A tyrosine stood out as the only aromatic residue at this site on protein S100 from Acipenser, among helices rich in aliphatic side chains and a polar, largely acidic loop. The binder was a helical miniprotein of 94 residues. All structures and all gains or losses in binding described here came from computation, and none was checked by experiment.

Target: MSQLEGAMATIVSVFYKYAGKEGNQQTLSNVELKDLIKNELSKYLGNPKDQGSVDAIMKKLDDNKDGQVDFNEYLVLIGAITMLSNAMKDQKKK

Starting binder: SNAAEKRRLLRAAEEVARQARELIRRYYDNPELRPTAKTAKNFLIFLLVLIIFLKRAEPSLPRLLRLARIKIREFRRFIRRFERRARRVEARNQ

This is the structural model for those sequences.
Amino acid sequence: MSQLEGAMATIVSVFYKYAGKEGNQQTLSNVELKDLIKNELSKYLGNPKDQGSVDAIMKKLDDNKDGQVDFNEYLVLIGAITMLSNAMKDQKKK
Amino acid sequence: SNAAEKRRLLRAAEEVARQARELIRRYYDNPELRPTAKTAKNFLIFLLVLIIFLKRAEPSLPRLLRLARIKIREFRRFIRRFERRARRVEARNQ
């Protein structure tokens, strides 16, 4: 198993570690997503200064009739964090 | 020069954040987008994470702003397509 394949498997397993504790095993509720962010994405979104913005994200998603985050939306979140982190990567390659 | 450049970049980041928040608001003001456009939710997730990253004021901000402007333009075009369609339907109902 390659390093990339292992990372992809971890992304999948983390989603299902949190999904379904409150009923639907295929989606994340707002509570489950907040737990996932707090425990697994603390480096990127867990800063105390960011918690107001994270709460705004959760509230915006809760205004949706669905109220649930499926696996595709979770991947979009992971992708957004990765893309933005790469764009902010220090290019002080001297 | 550092102080002037930093002020220009911070103003640009503030403007991009304002544009992102405006697009999020237009999404919620247009409920027809939420049931029919899973793609719109993907843009929403990206913009919300972007707002968090913009607060970090890092040396890599110009690359972040370039990416952000591309995504804002894409989402604005997406919303406008739905808005134009809605206006044409109303005009035909006369």

Each mutant was built on the best design so far, called the reference, and compared with it. The first reference was the starting binder, which could not be placed on the target with confidence.

## Mutant 1

For I45A, L50W, I52L and R56E, the computed guess was weaker binding. All four lay in binder helix 2, where they shrank one hydrophobic side chain, enlarged another, reshaped a third and reversed a charge. Neither design docked convincingly, so no contact could explain the loss, and the reference stayed.

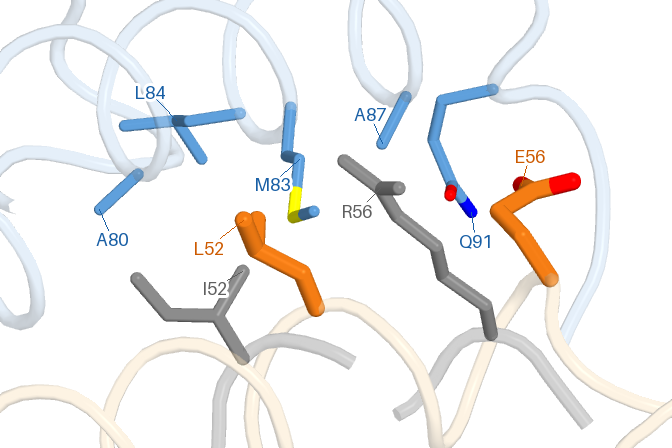
I52L and R56E near target A80, M83, L84, A87 and Q91, with the old binder laid onto the new pose, old side chains in gray, new ones in orange and target residues in blue. These views use one predicted model apiece and draw its polar contacts as dashes; the discussion ignores those that don't recur across predictions.

## Mutant 2

With K41R, I45F, L48A and F53M on the binder, predicted affinity fell. These kept a positive charge but redistributed hydrophobic bulk along helix 2. The placement remained too uncertain to single out a cause, and none was kept.

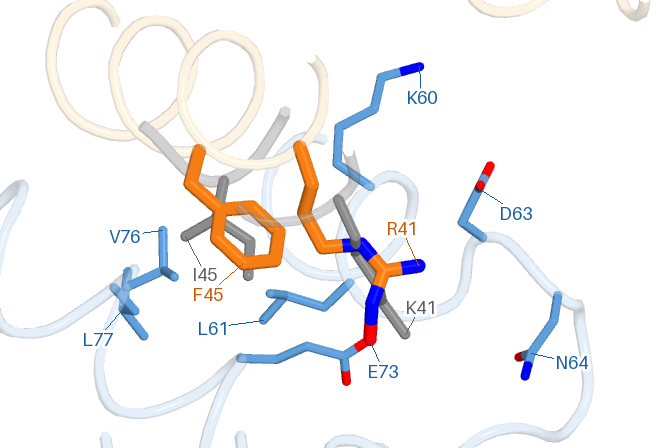
I45F and K41R with target K60, L61, D63, N64, E73, V76 and L77.

## Mutant 3

The V49I, L50A mutant, modelled with the target, seemed no different as a binder. Adding a carbon at one helix 2 position and trimming its neighbour left the binding mode unresolved, and the starting binder remained the reference.

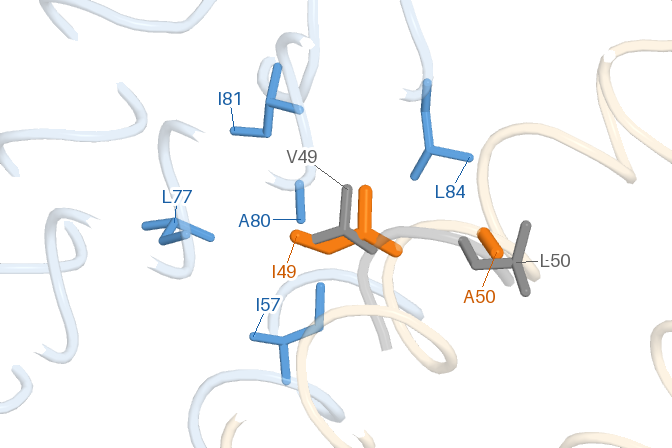
V49I and L50A with target I57, L77, A80, I81 and L84.

## Mutant 4

When V49K and L67N were introduced, the predicted verdict was impairment. They put a charge into binder helix 2 and an amide into helix 3. Polar groups are costly to bury, which may have mattered, but there was no reliable complex in which to check. Both were dropped.

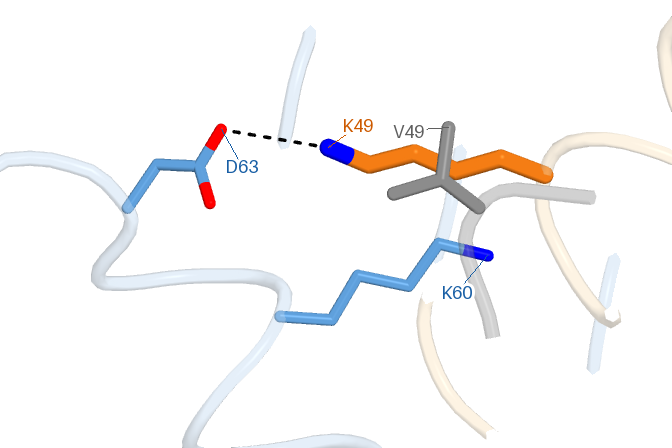
V49K near target K60 and D63, with the old binder laid onto the new pose.

## Mutant 5

Once I45N, L50E, I52A and L64V were in place, the binder was predicted to hold the target more loosely. Each removed hydrophobic surface from helix 2 or 3, a plausible cost against such an aliphatic site. Again there were no trustworthy contacts to read, and the reference stood.

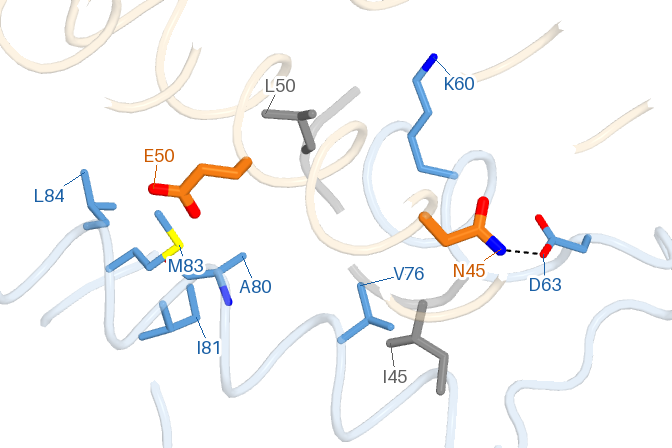
I45N and L50E near target K60, D63, V76, A80, I81, M83 and L84, with the old binder laid onto the new pose.

## Mutant 6

The best guess from the model was that V49A, L50I, S60I and L67R weakened binding. They altered binder helix 2, the following loop and helix 3 at once. With the docking still uncertain, the result had no structural explanation, and the set was discarded.

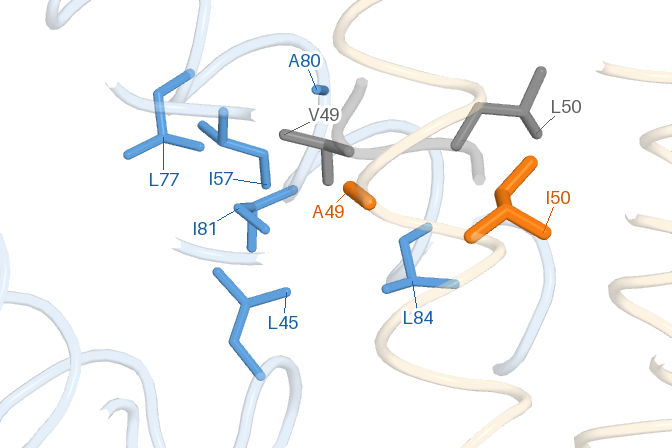
V49A and L50I with target L45, I57, L77, A80, I81 and L84.

## Mutant 7

With R56M and L64M, predicted affinity rose by a large margin, and a credible complex appeared. Binder M56, in helix 2, rested against target M88, while binder M64, in helix 3, lay against target L84 and M88. Methionine is long, unbranched and flexible, so it may have adapted well to this hydrophobic stretch of target helix. The mutations came together, so neither could take the credit alone. This became the reference.

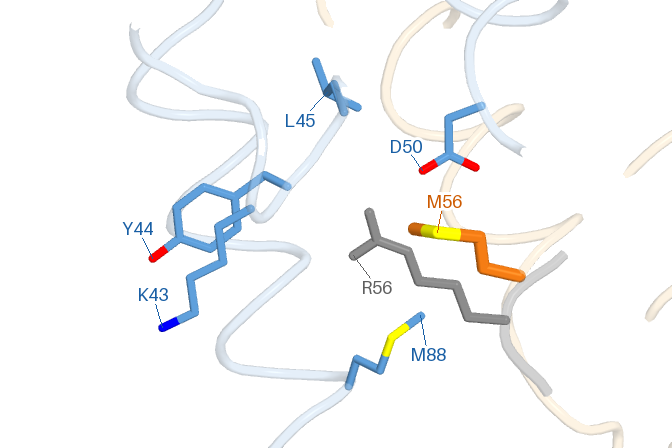
R56M with target K43, Y44, L45, D50 and M88.

## Mutant 8

Modelled in complex, the R21H, N42W, F46L, P62H mutant appeared to be a weaker binder. Binder R21, in helix 1, had formed a salt bridge with target D63 while lying close to the like charge of target K60. Histidine touched both but lost the bridge, and relief from repulsion apparently did not make up for the changes as a whole.

In helix 2, binder W42 still met target V76, and binder L46 still met target A80 and M83. Position 62 made no lasting contact. Elsewhere, binder R63 gained target A87 and binder L67 lost target M83. The reference was unchanged.

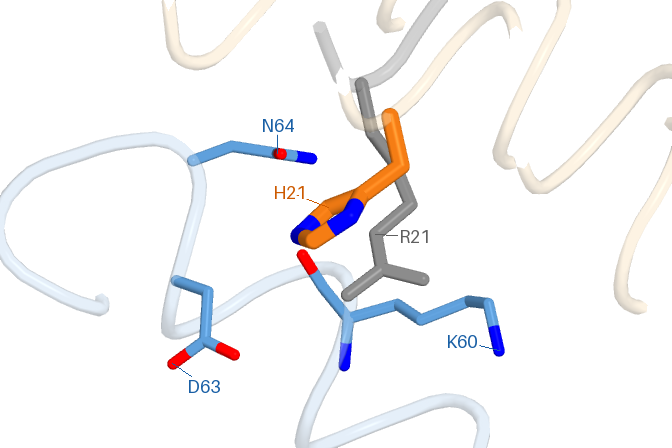
R21H with target K60, D63 and N64.

## Mutant 9

For T36Y, M56R, L61N and E83Q, the computed verdict was improvement. Back as arginine, binder position 56 exchanged its packing on target M88 for a salt bridge with target D50 and a hydrogen bond to the backbone of target Y44. In the binder loop, L61 had made no stable contact, whereas N61 hydrogen bonded to target Q91 and the backbone of target A87. Binder E58 also engaged target Q91, and binder R63 settled against target A87.

Binder positions 36 and 83 stayed off the target, so the polar contacts at 56 and 61 were the likelier cause, though neither was isolated. The return of arginine also suggested that L64M had mattered more in mutant 7. All four mutations were carried into the new reference.

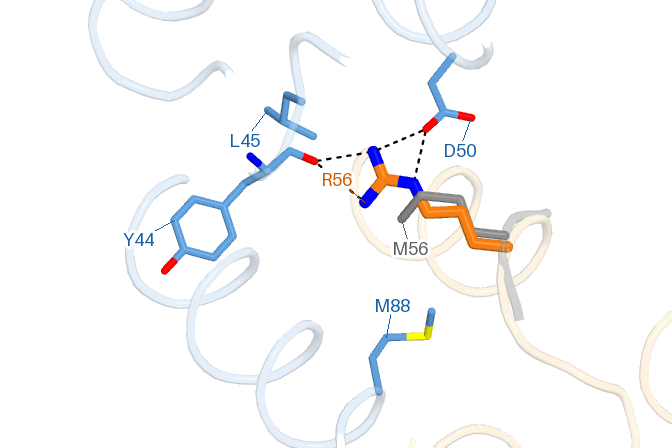
M56R with target Y44, L45, D50 and M88.

## Mutant 10

After Y28F, K38S, L48V and L50F went in, the modelled binder gripped the target less tightly. Binder Y28, in a loop, had lain against target K65 and hydrogen bonded to target D66. Without the hydroxyl, it only grazed D66. The shorter binder V48 kept target I57 and K60 but no longer reached target L61.

Binder F50 stayed on target L84, and K38S gave up only a glancing contact with target D70. Binder I52 lost target L45 and binder L67 lost target L84, although binder E14 gained a salt bridge with target K60. The lost hydrogen bond and thinner packing probably outweighed that gain. Nothing was kept.

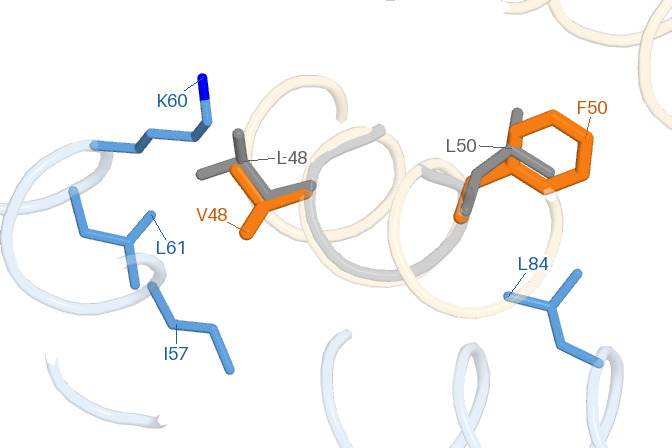
L48V and L50F with target I57, K60, L61 and L84.

## Mutant 11

L48F and L50F were expected to weaken binding. Both helix 2 rings kept the leucines' partners, target I57, K60 and L61 for position 48 and target L84 for position 50. The losses came around them: binder L44 left target L61, binder F53 left target I81, and binder L67 left target L84, as in the previous mutant carrying L50F. The extra bulk may have propped the surfaces apart. The reference kept its leucines.

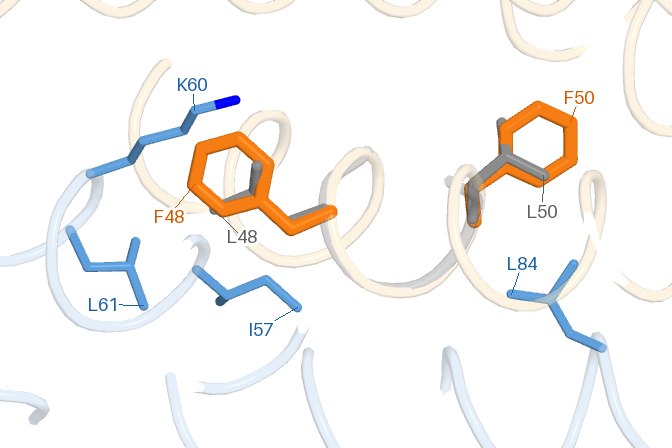
L48F and L50F with target I57, K60, L61 and L84.

## Mutant 12

With P62R and L65I, predicted affinity roughly matched the reference. Neither helix 3 position held a contact with the target before or after. Binder K41 lost its packing on target N64 at no evident cost, and the pair was not adopted.

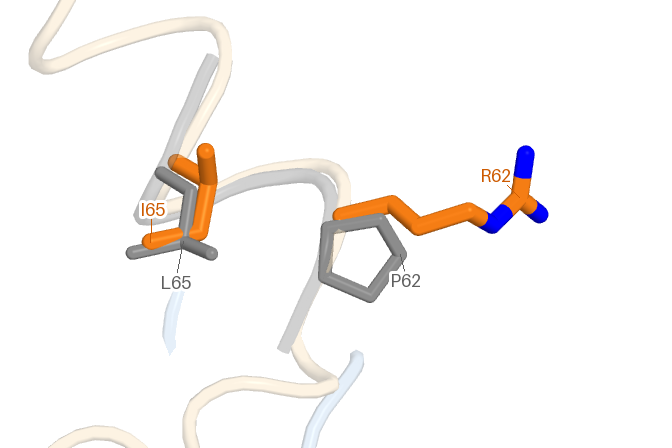
P62R and L65I, with no target residue near enough to draw.

## Mutant 13

The modelled V16T, E58P mutant seemed to bind much as the reference did. Binder position 16, in helix 1, was off the interface. In the loop, binder E58 had leaned on target Q91 and hydrogen bonded to it through its own backbone, whereas proline only brushed target M88. Binder A57 picked up packing on M88, which may have compensated. The reference stayed.

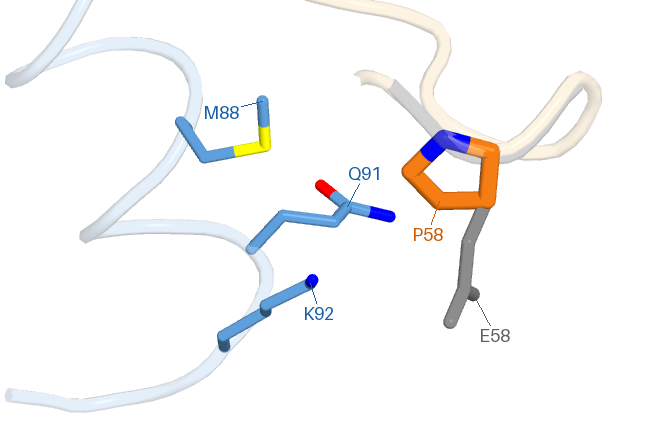
E58P with target M88, Q91 and K92.

## Mutant 14

When F43H and I79V were introduced, the predicted verdict was essentially no change. These binder positions, in helices 2 and 3, had no persistent target contact in either form. Binder E58 stopped packing against target Q91, apparently a cheap loss. Neither mutation was retained.

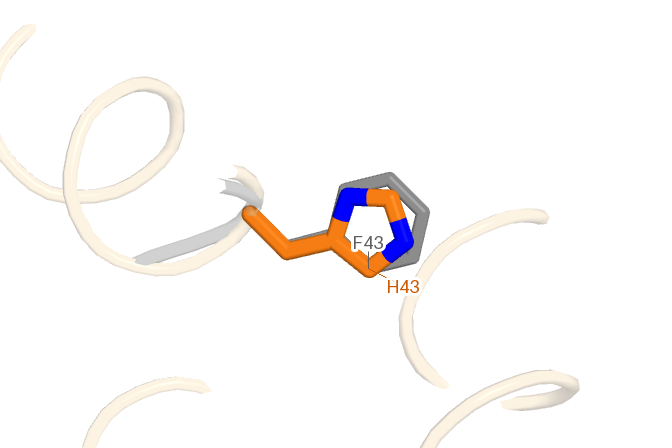
F43H, with no target residue in drawing range.

## Mutant 15

Once N2K and T39I were made, the binder was predicted to hold the target about as before. The added charge at the start of helix 1 and the added hydrophobic surface in helix 2 found no regular partner on the target, which probably explained the indifference. The reference remained.

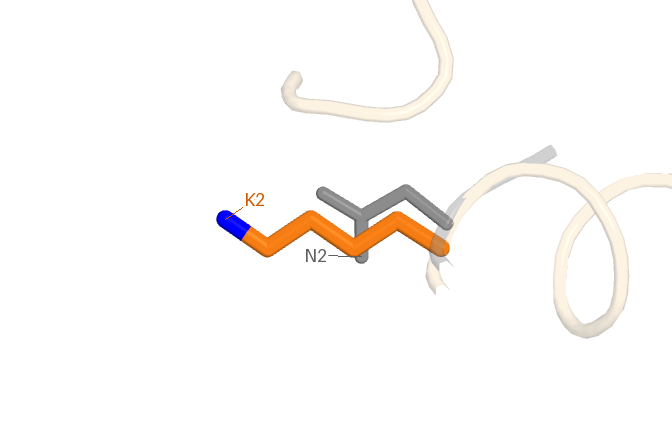
N2K, with no target residue close by.

## Mutant 16

The computed guess for I52T and F53V was weaker binding. In helix 2, binder I52 had covered target L45, S53 and I57, but the smaller, more polar threonine kept only L45. Binder F53 had spanned target I81, L84, S85 and M88, while valine reached only L84 and M88.

The binder loop suffered too, as E58 let go of target Q91 and N61 lost its hydrogen bond to the backbone of target A87. Underfilling this patch seemed to unsettle the neighbouring polar contacts. Both mutations were rejected.

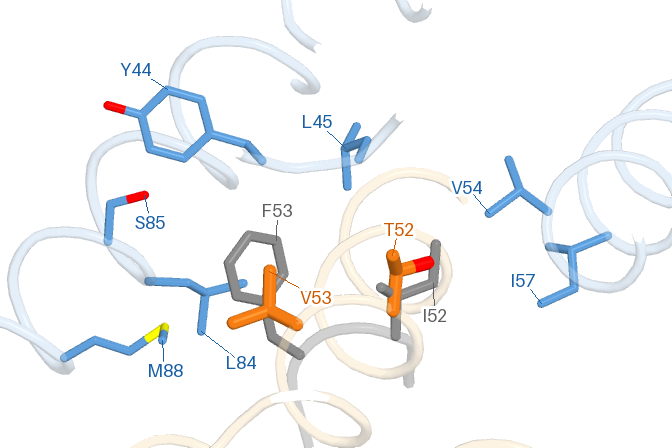
F53V and I52T with target Y44, L45, V54, I57, L84, S85 and M88.

## Mutant 17

With Y28A and F53E, predicted affinity decreased. Binder A28 lost the tyrosine's hold on target K65 and D66. Binder E53 retained only target L84 and brought a carboxylate to a largely hydrophobic surface. Binder D29 also lost its salt bridge with target K65, K41 its packing on target N64, and E58 its backbone hydrogen bond to target Q91. Either mutation could have been responsible, and neither was kept.

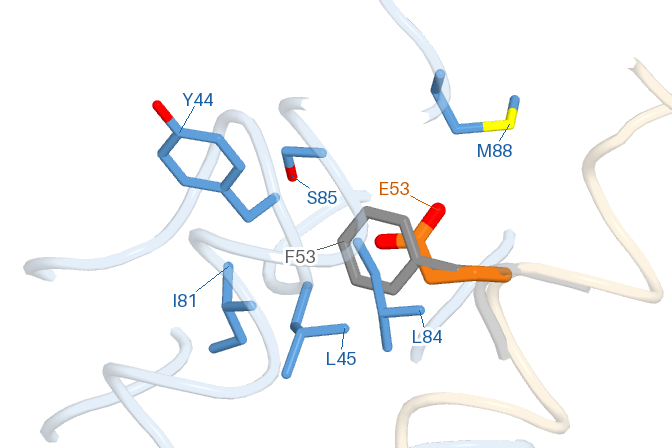
F53E with target Y44, L45, I81, L84, S85 and M88.

## Mutant 18

In the model, the R21P, K41N, F53L, E58W mutant looked a far weaker binder. Binder K41, in helix 2, had formed salt bridges with target D66 and E73 and a hydrogen bond to the backbone of target Q68. The short, neutral asparagine managed only hydrogen bonds to target N64 and E73. Binder P21 still touched target K60 but lost the bridge to target D63, and proline may also have strained helix 1.

Binder L53 fell short of target I81 and S85, and binder W58 scarcely reached target Q91. Binder R25 gained target N64, but D29 lost target K65, L48 lost target L61, and R63 lost target A87. The large drop probably reflected simultaneous damage to charge pairing and packing, and the reference stood.

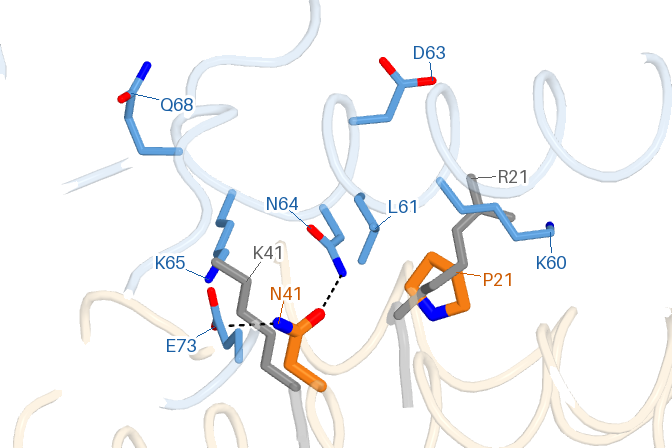
K41N and R21P with target K60, L61, D63, N64, K65, Q68 and E73.

## What the predictions favored

The best design overall was mutant 9, with a confidently modelled interface and far stronger predicted binding than the start. It differed from the start by T36Y, L61N, L64M and E83Q.

Final binder: SNAAEKRRLLRAAEEVARQARELIRRYYDNPELRPYAKTAKNFLIFLLVLIIFLKRAEPSNPRMLRLARIKIREFRRFIRRFQRRARRVEARNQ

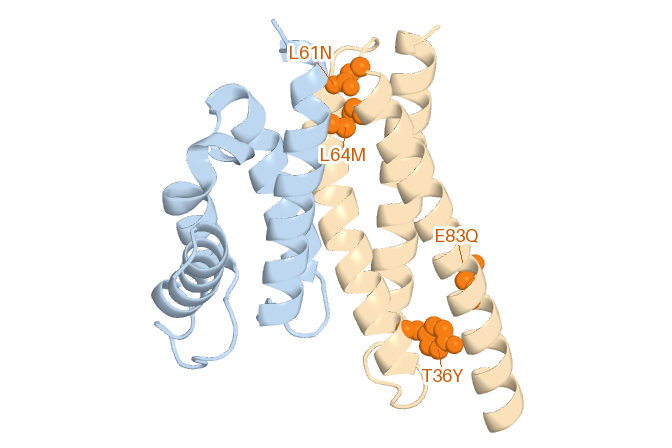
The whole final complex, with the target in pale blue, the binder in pale orange and side chains that differ from the start as orange spheres.

The predictions favored a well-fitted hydrophobic face on binder helix 2. Binder L44, I45, L48 and I52 covered the surface formed by target L45, I57, L61, V76 and L77, while binder F46, V49, L50 and F53 covered the target helix from A80 to M88. Leucine suited positions 48 and 50, and a full aromatic ring suited 53. From helix 3, a flexible methionine at 64 and leucine at 67 extended that packing around target L84.

At the rim, the models favored long basic side chains facing target acids: binder K41 with D66 and E73, R21 with D63, R56 with D50, and R63 with D90. Binder Y28 and D29 complemented target D66 and K65, and a small amide at binder 61 suited target A87 and Q91.

Because mutations came in groups, these preferences remained inferences. The changes to avoid appeared to be shrinking or charging binder positions 52 and 53, crowding 48 and 50 with rings, and removing the charges at 21 and 41 or the hydroxyl at 28. Mutations confined to positions away from the target made little predicted difference.